The target was the transcription regulator PadR N-terminal domain-containing protein.

Target sequence: MDPENEKHITQARESDSQNVYIEDILKKHLNVAVLSTIRNNSMSGQDIAKELFFKHRVYISPSAIYSILYALKDQNLLEIDTVKGDLRTKYYVPTEIGKQIIDIRLREFKEALEYFIIWIDE

Starting nanobody, numbered sequentially along the chain: EVQVVESGGGLVQPGGSLRLSCAASGFSSSVTSIVMAWYRQAPGNQHERVAIILDSGFTLYPDSVKGRFTISRDNAKNTGYLQMNSLKSEDTAVYYCARIVRDSSRFRFIFYWGQGTQVTVSS

Modelled complex:
């Protein structure tokens, strides 16, 4: 890991020390995080890791993200982008069915969060 | 001023049906969250939520009323409903409607309660 990446990871953890639930939720629902990131994009696993770190200050190894990408491709929810990428870097993009399933899964997750916030405020 | 008013309570025989209504007014024109829930309380018992409907239309019921009670809403009339079928003596309680609104200045929900309507299920 180069020094610049270590610096960003350290700074991200320091800025998020007040709310440990953000990192925990993102890591425990990494499939949701991946789906949300890729829903309208053509991305590699490294692109997704970079986006999650940049936007949320949470480090996720690309290997964990690729595990999810491989499973989603096996389910025919993602496919390899034949226009973008090269022999060593594969970019994933939602299939037509994948777009619909992603929207459903993201909606269901948001509903669950809304329900729990309401319950906590009861 | 926000007002929430329940109606439709009354006396009914076991196995009968009632439909409760929850009329609301006084929300600002910019309020779009239409979360609503029904609660009940019998003397000596804890407050129990018996139905909730989220903005998306998703509904949830406890096992005590699932299959017998149905929450719904008519957004054009700013009114919600609780259809109660196959009523049992255990359903006797004061029923309260809550209109649940997202606080745009804070990450939380605000509850606006009605006065309650009595439902009595008796021989």
């Amino acid at each position: 890991m180069d020094p610049e990446n270590e610096k960003h990871i350290t700074q991200a953890r320091e800025s998020d020390s007040q709310n440990v639930y953000i990192e925990d939720i993102l890591k425990k629902h990494l499939n949701v995080a991946v789906l949300s990131t890729i829903r309208n994009n053509s991305m590699s696993g490294q692109d997704i890791a970079k986006e999650l770190f940049f936007k949320h200050r949470v480090y996720i190894s690309p290997s964990a993200i690729y595990s999810i990408l491989y499973a989603l491709k096996d389910q025919n929810l993602l496919e390899i982008d034949t226009v973008k990428g090269d022999l060593r870097t594969k970019y994933y993009v939602p299939t037509e069915i994948g777009k619909q399933i992603i929207d459903i899964r993201l909606r269901e997750f948001k509903e669950a969060l809304e329900y729990f916030i309401i319950w906590i405020d009861e | 001023e926000v007002q929430v008013v329940e109606s439709g309570g009354g006396l009914v025989q076991p196995g009968g049906s009632l439909r409760l209504s929850c009329a609301a007014s006084g929300f600002s024109s910019s309020v779009t969250s239409i979360v609503m829930a029904w609660y009940r309380q019998a003397p000596g018992n804890q407050h129990e939520r018996v139905a909730i409907i989220l903005d998306s239309g998703f509904t949830l019921y406890p096992d005590s009323v699932k299959g017998r009670f149905t929450i719904s809403r008519d957004n054009a009339k700013n009114t919600g409903y609780l259809q109660m079928n196959s009523l049992k003596s255990e359903d006797t309680a004061v029923y309260y409607c809550a209109r649940i609104v997202r606080d745009s200045s804070r990450f939380r929900f605000i509850f606006y309660w009605g006065q309650g309507t009595q439902v009595t299920v008796s021989s």

All structures and effects on binding were computed predictions, not measurements.

## Mutant 1

Together, Asp55→Tyr, Leu60→Gly and Arg108→Leu were predicted to bind far less tightly than the starting design, the initial running best. Binder Asp55 had lain near target Glu114, Leu60 against target Tyr115, and Arg108 at the edge of target Asp121. No reliable arrangement emerged, and the loss could not be assigned to one substitution.

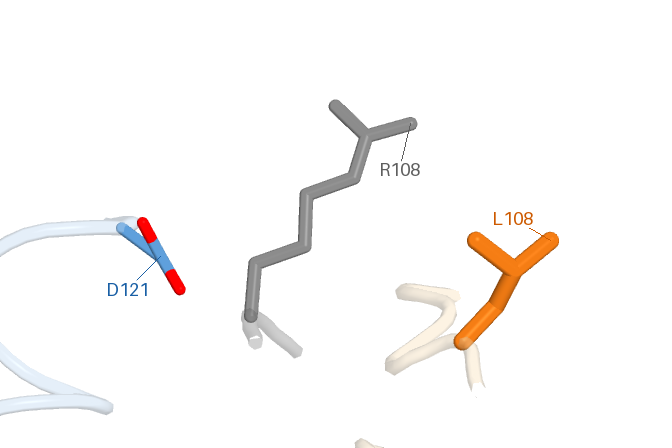
Arg108→Leu near target Asp121, overlaid on the earlier pose, with the old side chain gray, the new orange and the target blue. Here and below, any dashes link polar atoms that lie close in one sampled model; some don't hold up in repeat predictions, and the text doesn't count them.

## Mutant 2

The computed outcome for Val35→Ile, Phe107→Met and Phe111→Tyr was a loss against the running best. Val35 in CDR1 had contacted target Ile118, while in CDR3, Phe107 had met target Ile117 and Phe111 had covered target Asp121 and Glu122. Although the substitutions were fairly conservative, the mutant could not be placed with confidence.

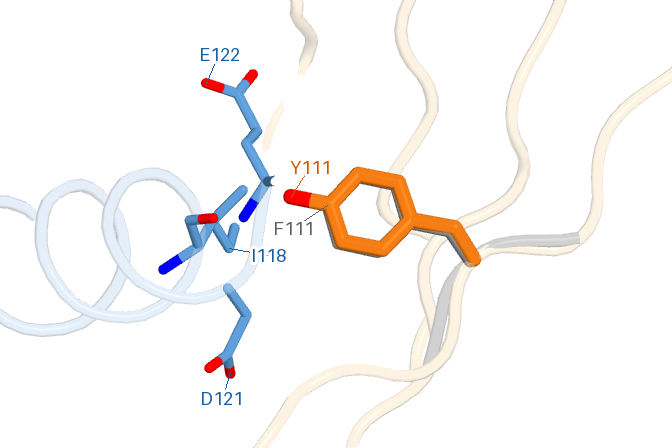
Phe111→Tyr on the earlier pose, with target Ile118, Asp121 and Glu122.

## Mutant 3

With Phe111→Ser, the binder was expected to bind less strongly. Its position was uncertain, but serine was probably too small to replace the ring's packing against target Asp121 and Glu122.

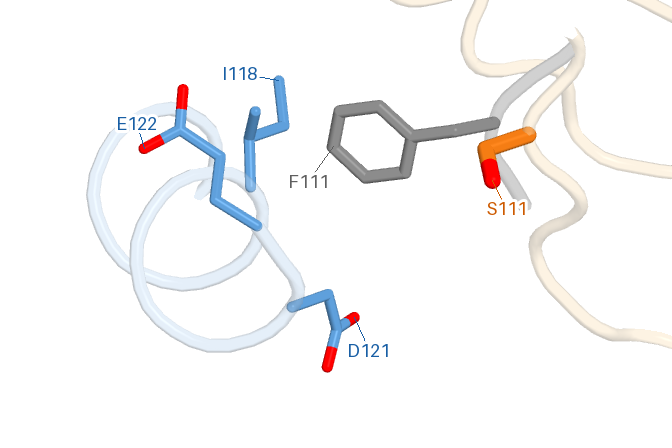
Phe111→Ser on the earlier pose, with target Ile118, Asp121 and Glu122.

## Mutant 4

The predicted outlook for Phe109→Tyr was roughly neutral, and the running best stood. This CDR3 residue kept its packing against target Glu114, Ile117 and Ile118 and its backbone hydrogen bond to target Asp121. An added hydrogen bond to Glu114 brought no evident benefit.

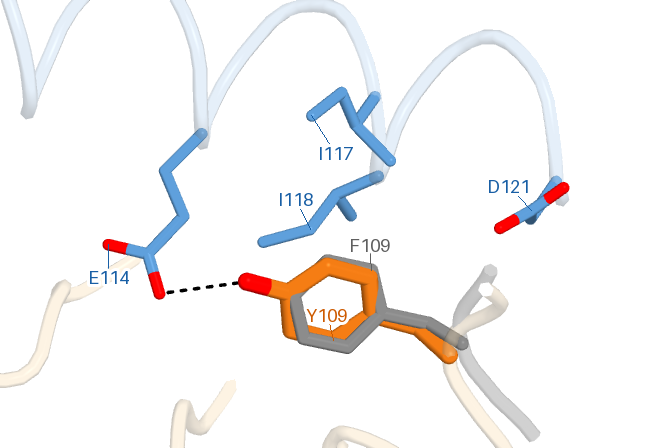
Phe109→Tyr with target Glu114, Ile117, Ile118 and Asp121.

## Mutant 5

The modelled interface for Ser56→His, Phe109→Lys and Phe111→Leu was far worse than that of the running best. Ser56 in CDR2 had hydrogen-bonded to target Glu111, and both phenylalanines had supplied packing. No dependable geometry remained to distinguish their effects.

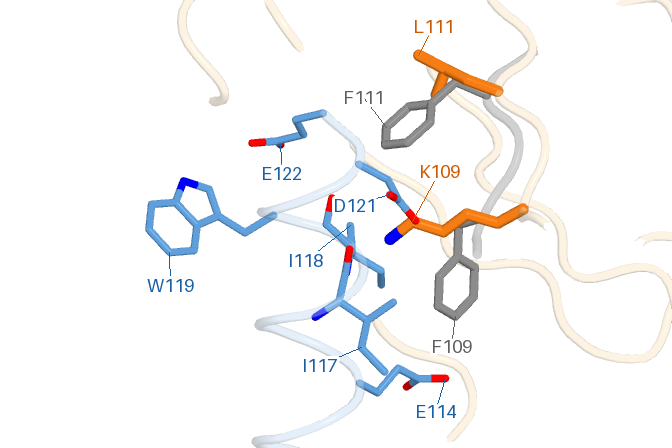
Phe109→Lys and Phe111→Leu on the earlier pose, with target Glu114, Ile117, Ile118, Trp119, Asp121 and Glu122.

## Mutant 6

Leu54→Asn amounted to poorer predicted binding. This CDR2 leucine had only grazed target Glu111, Glu114, Tyr115 and Ile118, and the mutant's placement was unreliable, so the contacts explained little.

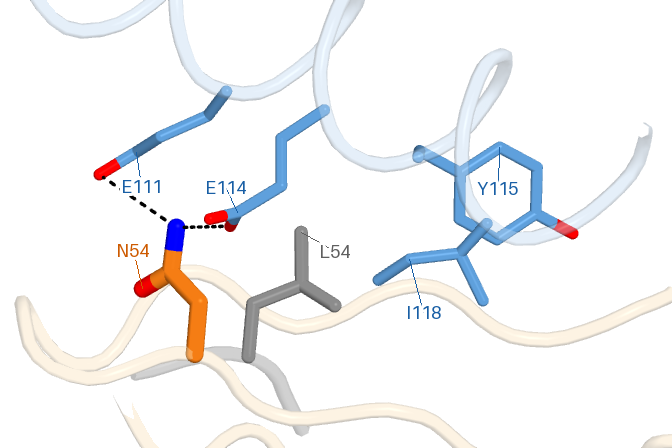
Leu54→Asn with target Glu111, Glu114, Tyr115 and Ile118.

## Mutant 7

Taken alone, Phe58→Pro was predicted to bind less tightly than the running best, and it yielded no trustworthy complex. Because the ring had merely brushed target Glu111, the cost may have come from proline constraining the CDR2 backbone.

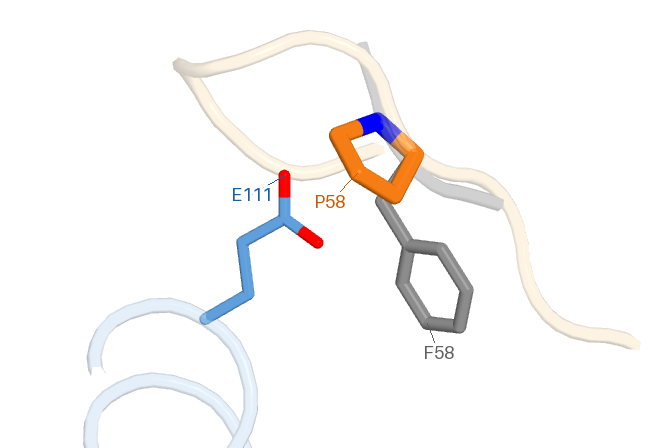
Phe58→Pro on the earlier pose, with target Glu111.

## Mutant 8

For Phe109→Lys, the computed outcome was a large loss, with no settled binding mode. Despite the acidic residues nearby, a flexible, charged chain apparently could not replace a ring against target Ile117 and Ile118. This substitution alone could have accounted for the result of mutant 5.

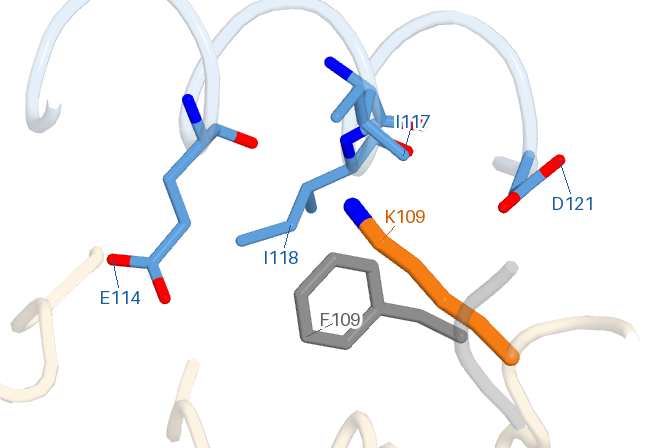
Phe109→Lys on the earlier pose, with target Glu114, Ile117, Ile118 and Asp121.

## Mutant 9

With Arg102→Trp, the binder was expected to bind more strongly, and this mutant became the running best. The CDR3 arginine had made no consistent contact, and tryptophan only skimmed target Ile117 and Asp121. Elsewhere, binder Phe58 settled against target Glu111, and binder Arg108 packed against target Asp121 and hydrogen-bonded to its backbone, although binder Phe109 lost its packing against target Glu114. The benefit may therefore have been indirect, perhaps through loop shape.

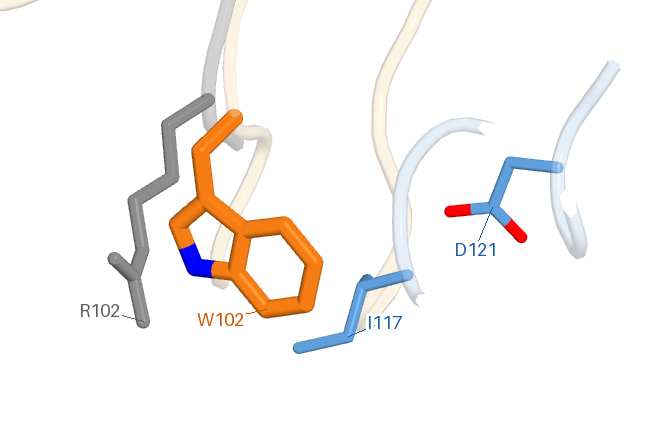
Arg102→Trp with target Ile117 and Asp121.

## Mutant 10

The predicted outlook for Asp55→Asn, Leu60→Ile and Phe109→His was positive, and all three were carried forward. In CDR2, Asn55 removed a negative charge beside target Glu114, packing against it and forming side-chain and backbone hydrogen bonds. Ile60 kept the contact with target Tyr115, which binder Leu54 now shared. His109 preserved the ring's contacts and added a hydrogen bond to target Asp121. Relief of charge repulsion plausibly helped, but no substitution was isolated.

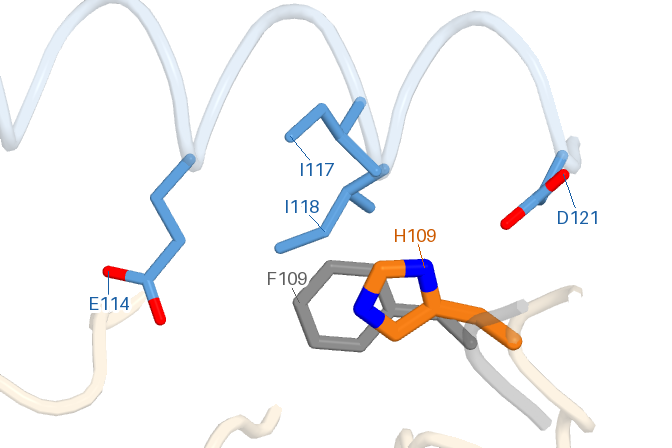
Phe109→His with target Glu114, Ile117, Ile118 and Asp121.

## Mutant 11

The modelled interface for Phe111→Asn was far worse than that of the running best, and the binder's position became uncertain. As with serine, a small polar group seemed unable to cover target Asp121 and Glu122.

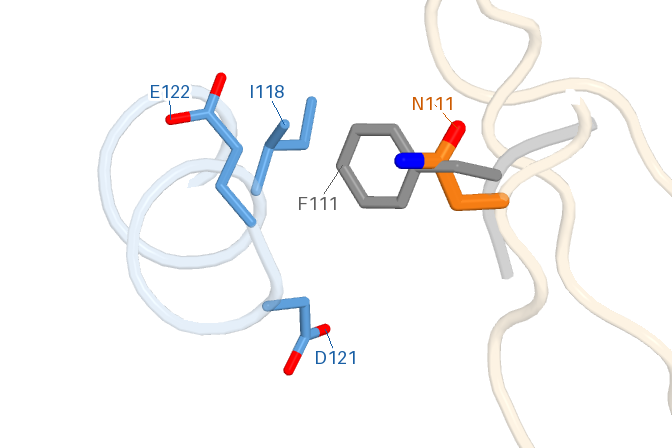
Phe111→Asn on the earlier pose, with target Ile118, Asp121 and Glu122.

## Mutant 12

The reversion Trp102→Arg amounted to far poorer predicted binding. In place of tryptophan's light contacts, arginine formed a salt bridge with target Glu114, to which binder His109 also hydrogen-bonded. However, binder Leu54 lost its packing against that glutamate and Asn55 lost both hydrogen bonds, suggesting that the new interactions displaced more valuable ones.

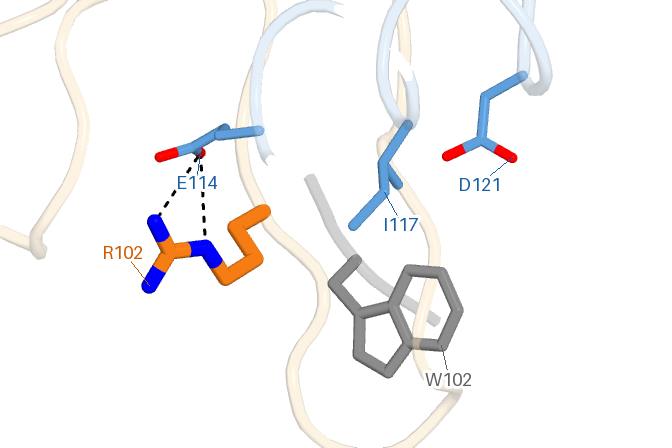
Trp102→Arg with target Glu114, Ile117 and Asp121.

## Mutant 13

Taken together, Leu54→Phe, Ile60→Arg and His109→Trp were predicted to bind far less tightly. Binder Leu54 and Ile60 had rested against target Tyr115, and His109 against target Ile117, Ile118 and Asp121. Three larger side chains may have crowded the interface, but no credible arrangement was available to confirm this.

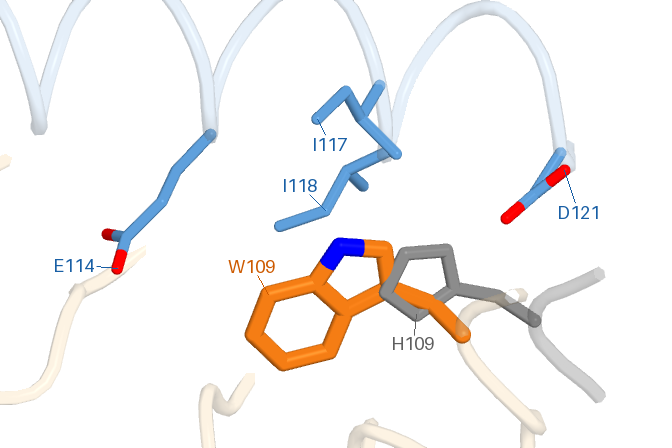
His109→Trp with target Glu114, Ile117, Ile118 and Asp121.

## Mutant 14

The computed outcome for Leu54→Lys was a large loss. Leucine had fitted among target Glu111, Glu114 and Tyr115, whereas lysine found no lasting partner and the binder sat differently. Together with the asparagine result, this suggested a need for nonpolar packing here.

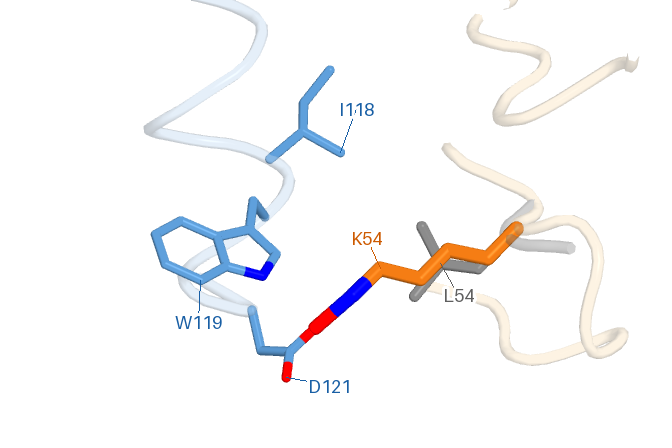
Leu54→Lys with target Ile118, Trp119 and Asp121, the old binder overlaid on the new pose.

## Mutant 15

With Val35→Tyr, the binder was expected to bind less strongly. Tyrosine retained the contact with target Ile118 and reached target Glu114 with packing and a hydrogen bond. Binder Asn55, however, lost its packing and one hydrogen bond there, and binder Leu54 no longer packed against target Tyr115. The larger residue probably disturbed the fit of CDR2.

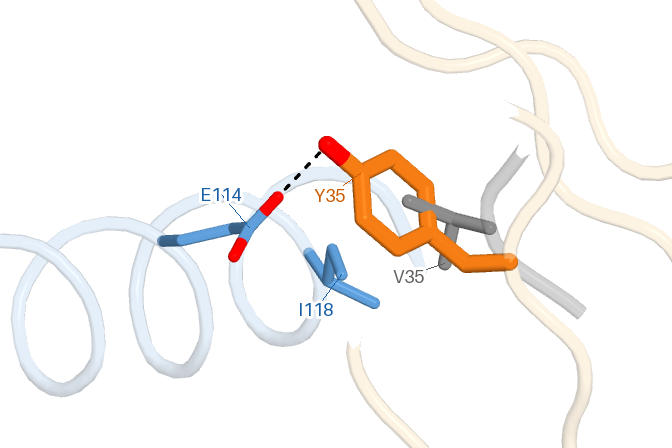
Val35→Tyr with target Glu114 and Ile118.

## Mutant 16

The predicted outlook for Asn55→Ser was positive, and the substitution was kept. Serine retained both hydrogen bonds to target Glu114 without packing against it, while binder Val35 lost its packing against target Ile118. A smaller donor may have fitted more easily, although the contacts alone did not explain the gain.

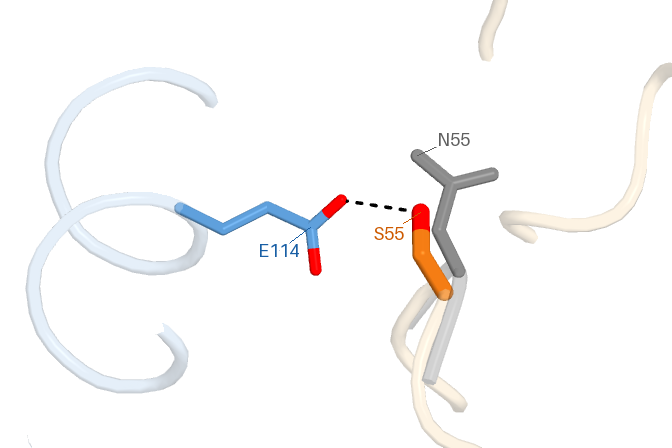
Asn55→Ser with target Glu114.

## The overall best and the target's preferences

Mutant 16 ranked highest, differing from the start by Asp55→Ser, Leu60→Ile, Arg102→Trp and Phe109→His. Its predicted binding was far better than the start's, and its interface was modelled with moderate confidence.

Final sequence: EVQVVESGGGLVQPGGSLRLSCAASGFSSSVTSIVMAWYRQAPGNQHERVAIILSSGFTIYPDSVKGRFTISRDNAKNTGYLQMNSLKSEDTAVYYCARIVWDSSRFRHIFYWGQGTQVTVSS

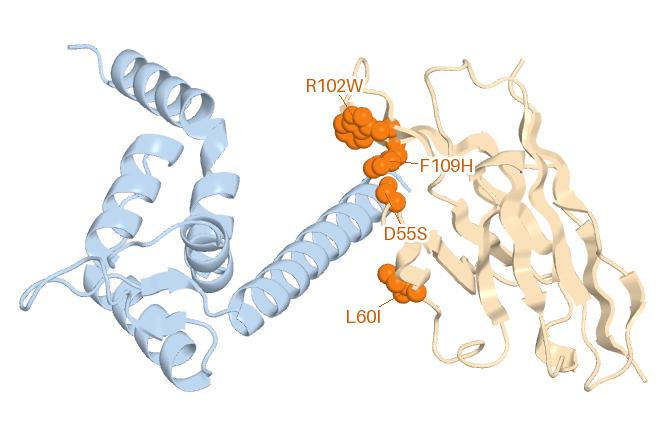
The final complex, with the target pale blue, the binder pale orange and side chains differing from the start as orange spheres.

The predictions favored a binder that covered the target helix at Tyr115, Ile117 and Ile118 while hydrogen-bonding to the surrounding acidic residues. On the binder, this meant leucine at 54, a small neutral hydrogen-bond donor at 55, an aliphatic residue at 60, tryptophan rather than arginine at 102, a single aromatic ring at 109 and phenylalanine at 111. Binder Ser56 and Phe58 engaged target Glu111. Among positions never varied, framework Tyr39 and Arg49 held target Glu122, and binder Ile52 and Ile100 lay against target Ile118.

The predictions disfavored small polar residues at binder position 111, asparagine at 54, proline at 58 and tyrosine at 35. They also argued against simply matching this acidic surface with positive charge: lysine at 54 or 109 and arginine at 102 all fared far worse than the neutral residues they replaced. New bonds to target Glu114 appeared not to pay when they disrupted its contacts with CDR2.